Designing a minibinder against a DUF3800 domain-containing protein

A leucine on one of the target's helices sits at the heart of this site, with nonpolar side chains beside it and charged ones, mostly lysines and arginines, around the rim. The target is a bacterial DUF3800 domain-containing protein, and the binder is a 63-residue minibinder with two helices. Nothing here is measured in a lab: the structures are predicted, and each effect is called from a computed assessment of the interface.

Target sequence: MYVQVDQSGKIGDTKVPTVLAFSNAVGYAILIPATVKRACIQELRRRGKSGTTLYLQLFATGLYLLLKDYIQDLALVTIDVEYPGHDAEIKLYFLNLLRRAGIVVPAARIRFQHIGKKSGAHKRAKAVFTGATESDKVVGLGEILAEF

Starting binder: HLSLMSAFALFFRYLHAKRLAERRRRYAGAGESGEERRRREEREFDEDLDEAQRRFEELLRRA

That leucine, Leu92, is covered by Phe8 and Phe12 from the binder's first helix and Leu49 from its second. Binder Met5 lies against target Gln57, Tyr93, Leu97 and Phe148, and binder Phe45 rests on target Ala88. Each step mutates the parent, meaning the best design so far, and is judged against it.

Q: Arg13, on the binder's first helix, forms a salt bridge with target Glu89. What does Arg13Gln do?

A: The predicted effect is neutral, and the parent stays. Gln13 gives up the bridge and only grazes target Leu92. Elsewhere, binder Phe56 gains contact with target Arg99, while binder Ser3 loses its hydrogen bond to target Lys49. In this background, the bridge seems dispensable, or its loss is offset.

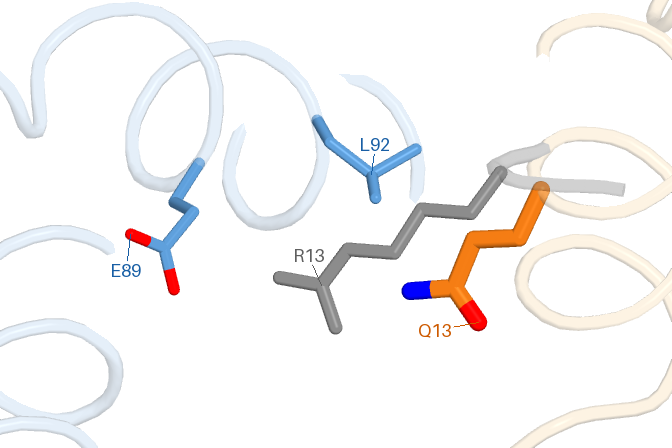
Arg13Gln, with the old side chain in gray, the new one in orange, and target Glu89 and Leu92 in blue. These views use one predicted model apiece and draw its polar contacts as dashes; the text goes by what most predictions agree on, which may be fewer bonds.

Q: On the second helix, binder Asp50 hydrogen-bonds to the backbone of target Ala107. How does Asp50Ile fare?

A: Its predicted effect is negative, and the binder cannot be placed reliably. An isoleucine side chain cannot hydrogen-bond, so it probably leaves that backbone group without a partner.

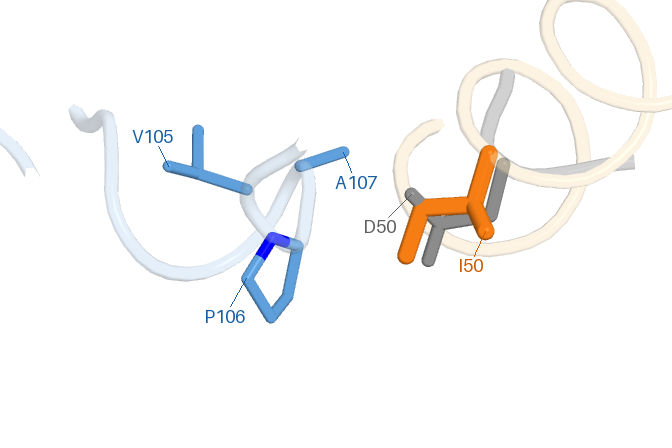
Asp50Ile, laid onto the parent's pose beside target Val105, Pro106 and Ala107.

Q: Binder Phe8, on the first helix, lies against target Leu92 and Asn96. What follows from Phe8Thr?

A: The predicted effect is negative, with the binder's position left uncertain. Small, polar threonine likely cannot cover the surface that the aromatic ring covers.

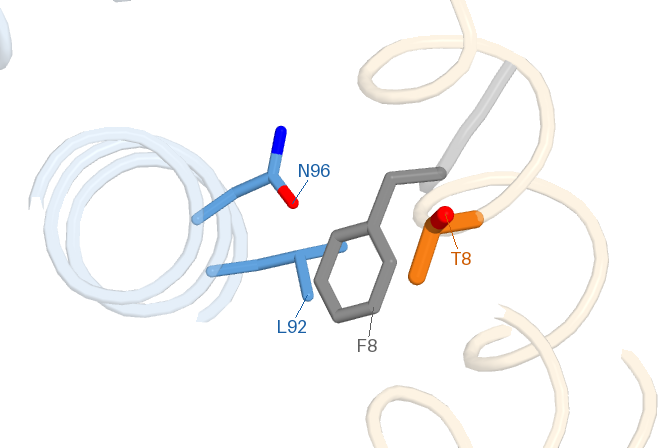
Phe8Thr with target Leu92 and Asn96.

Q: Tyr14, on the binder's first helix, makes no lasting contact with the target. What about Tyr14Ala?

A: The predicted effect is positive, and this variant becomes the parent. Ala14 has no steady contact either, but binder Leu4 now meets target Arg100, binder Arg13 hydrogen-bonds to target Tyr93, and binder Phe56 reaches target Arg99. The bond from binder Ser3 to target Lys49 is lost. The benefit appears indirect; perhaps removing a bulky ring lets the helices settle differently.

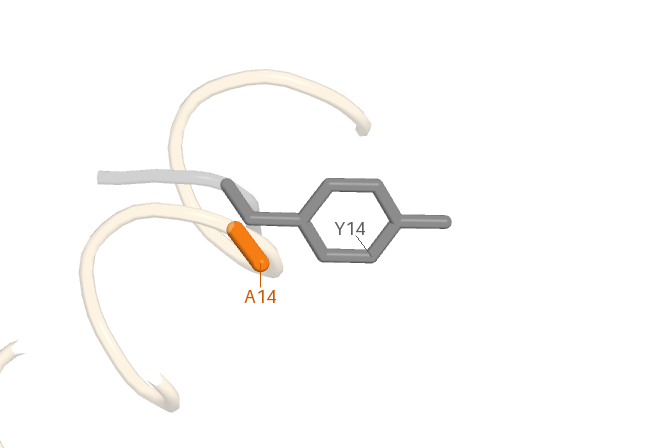
Tyr14Ala, with no target residue near enough to draw.

Q: Binder Phe56, late in the second helix, now leans on target Arg99. How does Phe56Leu compare?

A: This mutation has a negative predicted effect. Leu56 still touches Arg99, and binder Ala9 picks up target Leu92, but binder Leu4, Met5 and Arg13 lose their respective contacts with target Arg100, Leu97 and Tyr93. The larger ring may help hold the first helix in position.

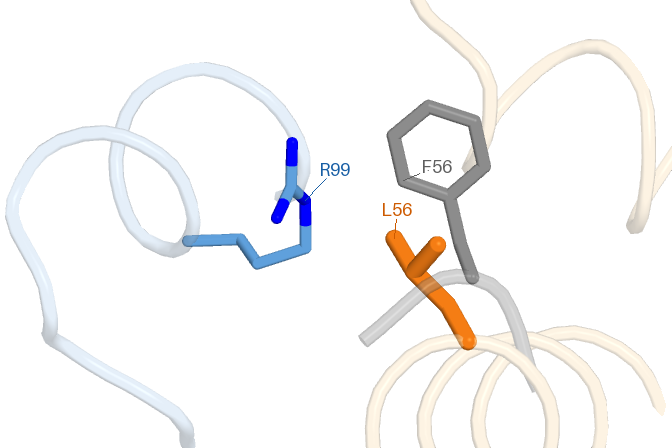
Phe56Leu beside target Arg99.

Q: In the first helix, binder Leu4 touches target Arg100 and binder Phe12 covers target Leu92. What comes of Leu4Tyr/Phe12Leu?

A: The predicted effect is strongly negative, and no dependable arrangement emerges. Tyrosine might crowd Arg100, or leucine might cover Leu92 less fully, but this step cannot separate the two.

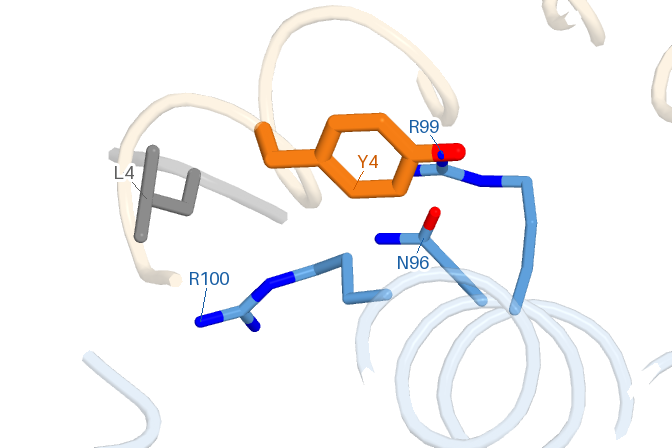
Leu4Tyr, overlaid on the parent's pose near target Asn96, Arg99 and Arg100.

Q: Binder Arg13 currently pairs with target Glu89 and hydrogen-bonds to target Tyr93. What does Arg13Asn do?

A: It has a large negative predicted effect and leaves the binder's placement in doubt. Lost charge alone is a poor explanation, since glutamine is tolerated in the starting design. Asparagine is shorter and less suited to a helix, and this parent may also rely more on the arginine.

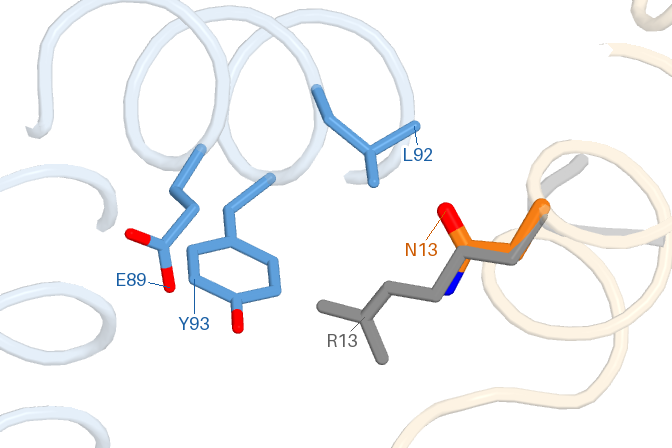
Arg13Asn with target Glu89, Leu92 and Tyr93.

Q: Asp46, on the binder's second helix, forms a salt bridge with target Lys91 and sits against target Ala107. What happens with Asp46Tyr?

A: The predicted effect is strongly negative, with no trustworthy model of the complex. Tyrosine removes the charge that complements Lys91, and its ring may fit poorly here.

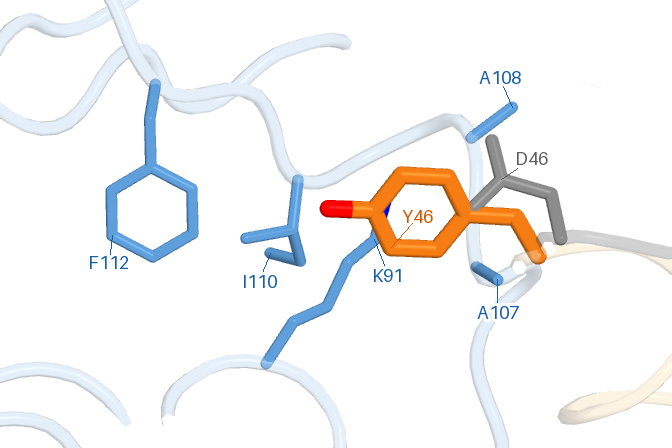
Asp46Tyr, laid onto the parent's pose among target Lys91, Ala107, Ala108, Ile110 and Phe112.

Q: Asp46Tyr/Gln53Ile replaces the same aspartate along with binder Gln53, which lies two turns on and only brushes target Leu95, Arg99, Val104 and Val105. How does the pair fare?

A: Again the predicted effect is strongly negative and the pose unresolved. Asp46Tyr does comparable harm alone, so little can be inferred about the isoleucine.

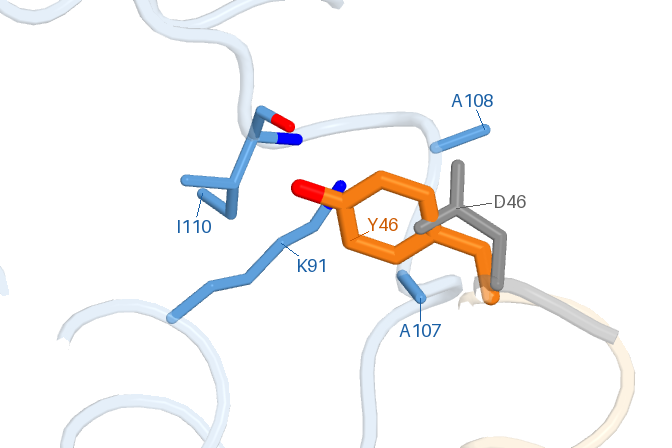
Asp46Tyr in the double mutant, overlaid on the parent's pose with target Lys91, Ala107, Ala108 and Ile110.

Q: What if Asp46Trp puts tryptophan where the binder's aspartate meets target Lys91 and Ala107?

A: A large negative effect is predicted, and the binder finds no clear seat. Like tyrosine, tryptophan brings bulk without charge, probably with the same consequences.

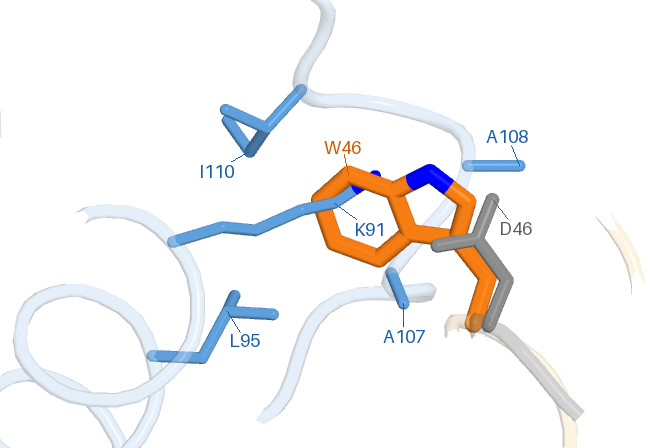
Asp46Trp, set onto the parent's pose near target Lys91, Leu95, Ala107, Ala108 and Ile110.

Q: Binder Arg13 engages target Glu89 and Tyr93, while binder Arg39, on the second helix, has no regular target partner. What does Arg13Pro/Arg39Glu do?

A: The predicted effect is strongly negative, and the modelled contacts are too uncertain to read. Proline cannot make the arginine's bonds and may distort the first helix, though the charge reversal at position 39 could contribute.

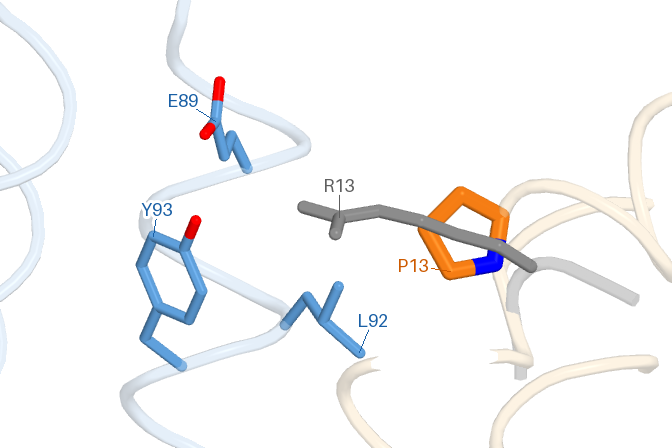
Arg13Pro, laid onto the parent's pose with target Glu89, Leu92 and Tyr93.

Q: Asp46Lys reverses the binder's charge next to target Lys91 and Ala107. What is the result?

A: The step is strongly negative in its predicted effect, with no reliable pose. Repulsion between two lysines plausibly takes the place of the salt bridge.

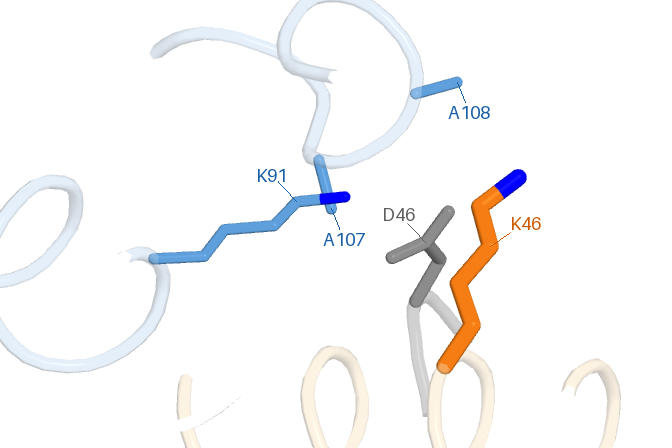
Asp46Lys with target Lys91, Ala107 and Ala108.

Q: Ser6, early in the binder's first helix, hydrogen-bonds to target Gln57 in the starting design but has no steady partner in the parent. How does Ser6Asp fare?

A: The predicted effect is strongly positive, making this the new parent. Asp6 forms a salt bridge with target Lys49 and a hydrogen bond with Gln57. Binder His1 gains target Arg47, and binder Gln53 bonds to target Asn96 and rests on Arg99, while binder Arg13 and Phe56 let go of target Tyr93 and Arg99, respectively. A carboxylate can satisfy both an amine and an amide, which likely secures this end of the helix.

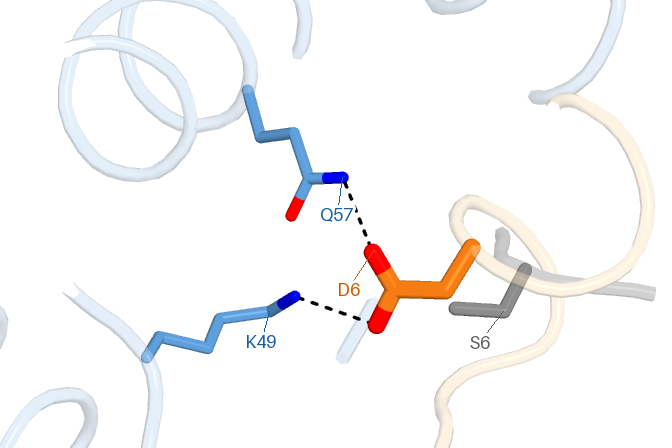
Ser6Asp with target Lys49 and Gln57.

Q: Binder Arg13 pairs with target Glu89, and binder Asp46 with target Lys91 beside Ala107. What follows from Arg13Gly/Asp46Thr?

A: Together they have a large negative predicted effect. Gly13 holds no contact, and Thr46 touches target Ala107 and Ala108 without bridging to Lys91. Binder His1 also loses target Arg47, and binder Gln53 its bond to target Asn96. Losing both salt bridges is a likely cause, and glycine may loosen the helix, but neither mutation can be singled out.

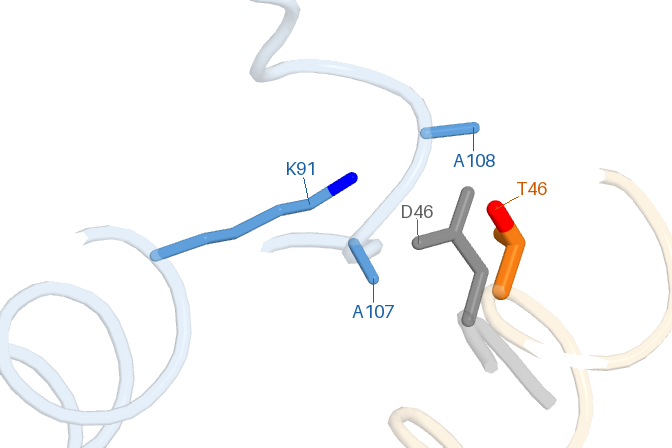
Asp46Thr with target Lys91, Ala107 and Ala108.

Q: His1, in the binder's opening loop, lies against target Arg47. What does His1Asp do?

A: The predicted effect is neutral, so the parent is kept. Asp1 forms no lasting contact despite the nearby arginine. The chain end may be too mobile for either residue to matter much.

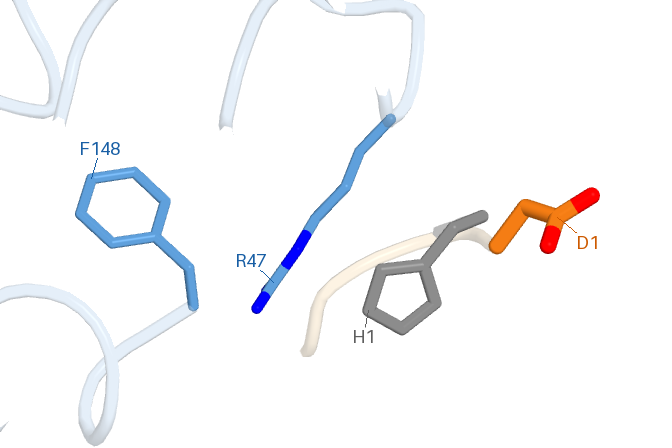
His1Asp near target Arg47 and Phe148.

Q: Binder Asp46 meets target Lys91 and Ala107, and binder Asp50 bonds to the Ala107 backbone. What happens when Asp46Glu/Asp50Glu lengthens both side chains?

A: The predicted effect is strongly negative. Both glutamates keep those interactions and Glu46 adds target Ala108, while binder Leu49 loses touch with Ala107. The contacts do not readily explain so large a drop, though the extra length at either position might hold the helix farther out.

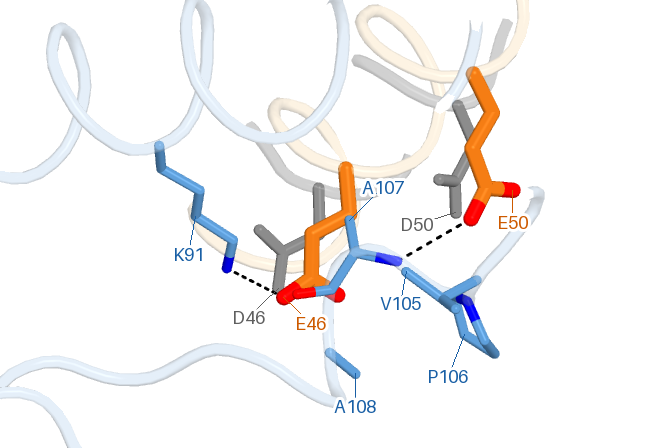
Asp46Glu/Asp50Glu with target Lys91, Val105, Pro106, Ala107 and Ala108.

Q: Binder Lys18, on the first helix, has no stable target contact. Binder Gln53 hydrogen-bonds to target Asn96 and the Leu95 backbone, and leans on Arg99. How does Lys18Pro/Gln53Leu compare?

A: Its predicted effect is positive, and both mutations are carried forward. Leu53 nestles against Leu95, Asn96 and Arg99, while Pro18 has no steady partner. Nonpolar packing may suit this patch better than hydrogen bonding, but the mutations are not tested apart, and proline could act by bending its helix.

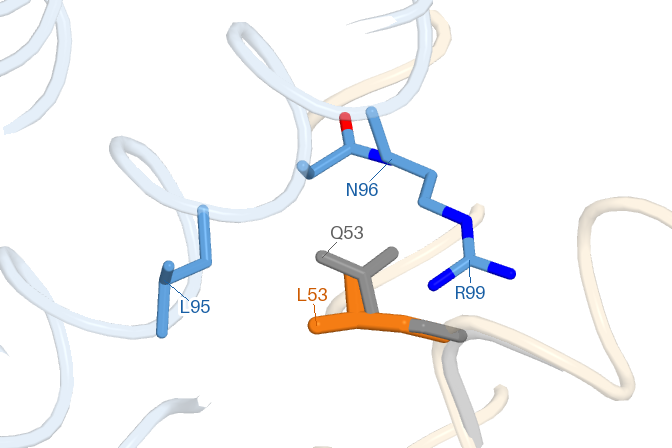
Gln53Leu with target Leu95, Asn96 and Arg99.

Q: Ala63, in the loop at the binder's C-terminus, makes no consistent target contact. What about Ala63Gln?

A: The predicted effect is neutral, and the mutation is not kept. Gln63 finds no partner either, presumably because it lies too far from the target.

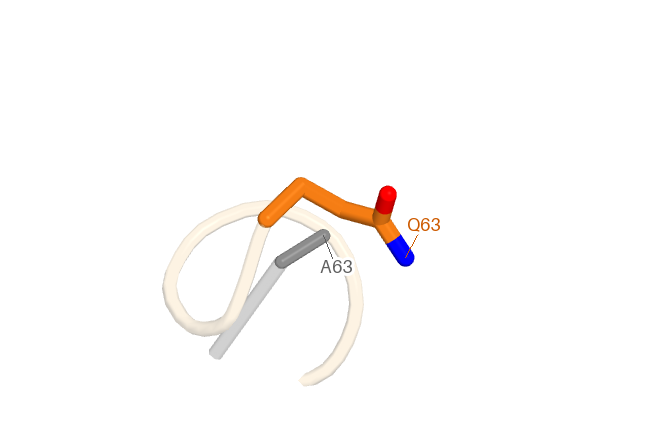
Ala63Gln, with no target residue close enough to show.

The best design overall is Ser6Asp/Tyr14Ala/Lys18Pro/Gln53Leu. It ranks far above the start, and its interface is predicted with confidence. In it, binder Ser3 also touches target Phe148, and binder Glu57 forms a salt bridge with target Arg99.

Final binder: HLSLMDAFALFFRALHAPRLAERRRRYAGAGESGEERRRREEREFDEDLDEALRRFEELLRRA

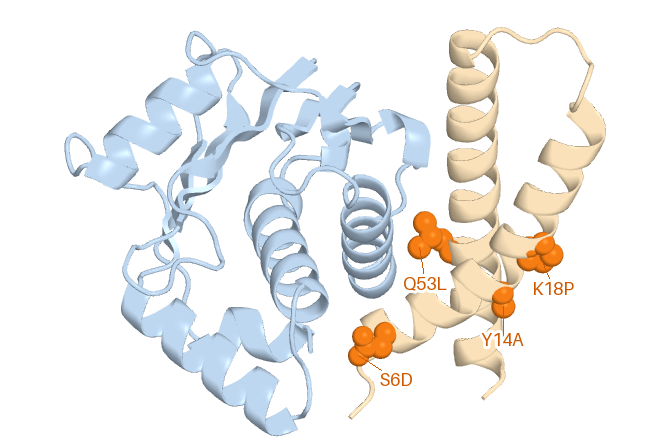
The whole final complex, with the target in pale blue, the binder in pale orange, and side chains that differ from the start as orange spheres.

Against this target, the predictions favor a nonpolar center edged with short acidic side chains. Binder Phe8, Phe12 and Leu49 cover target Leu92, flanked by Met5 and Phe45, though of these only Phe8 is tested alone. Phenylalanine is preferred to leucine at binder position 56, and alanine to tyrosine at 14. Leucine at 53 is favored at least in company with Pro18.

At the edge, the predictions favor binder Asp6 for target Lys49 and Gln57, binder Asp46 for target Lys91, and binder Asp50 for the backbone of target Ala107. Arginine at binder position 13 suits target Glu89, with glutamine tolerated in the starting design. In the binder, they argue against aromatic or positive residues at 46, isoleucine at 50, glutamates at 46 and 50 together, threonine at 8 and asparagine at 13. Proline or glycine at 13 also looks risky, although each is seen only alongside another mutation.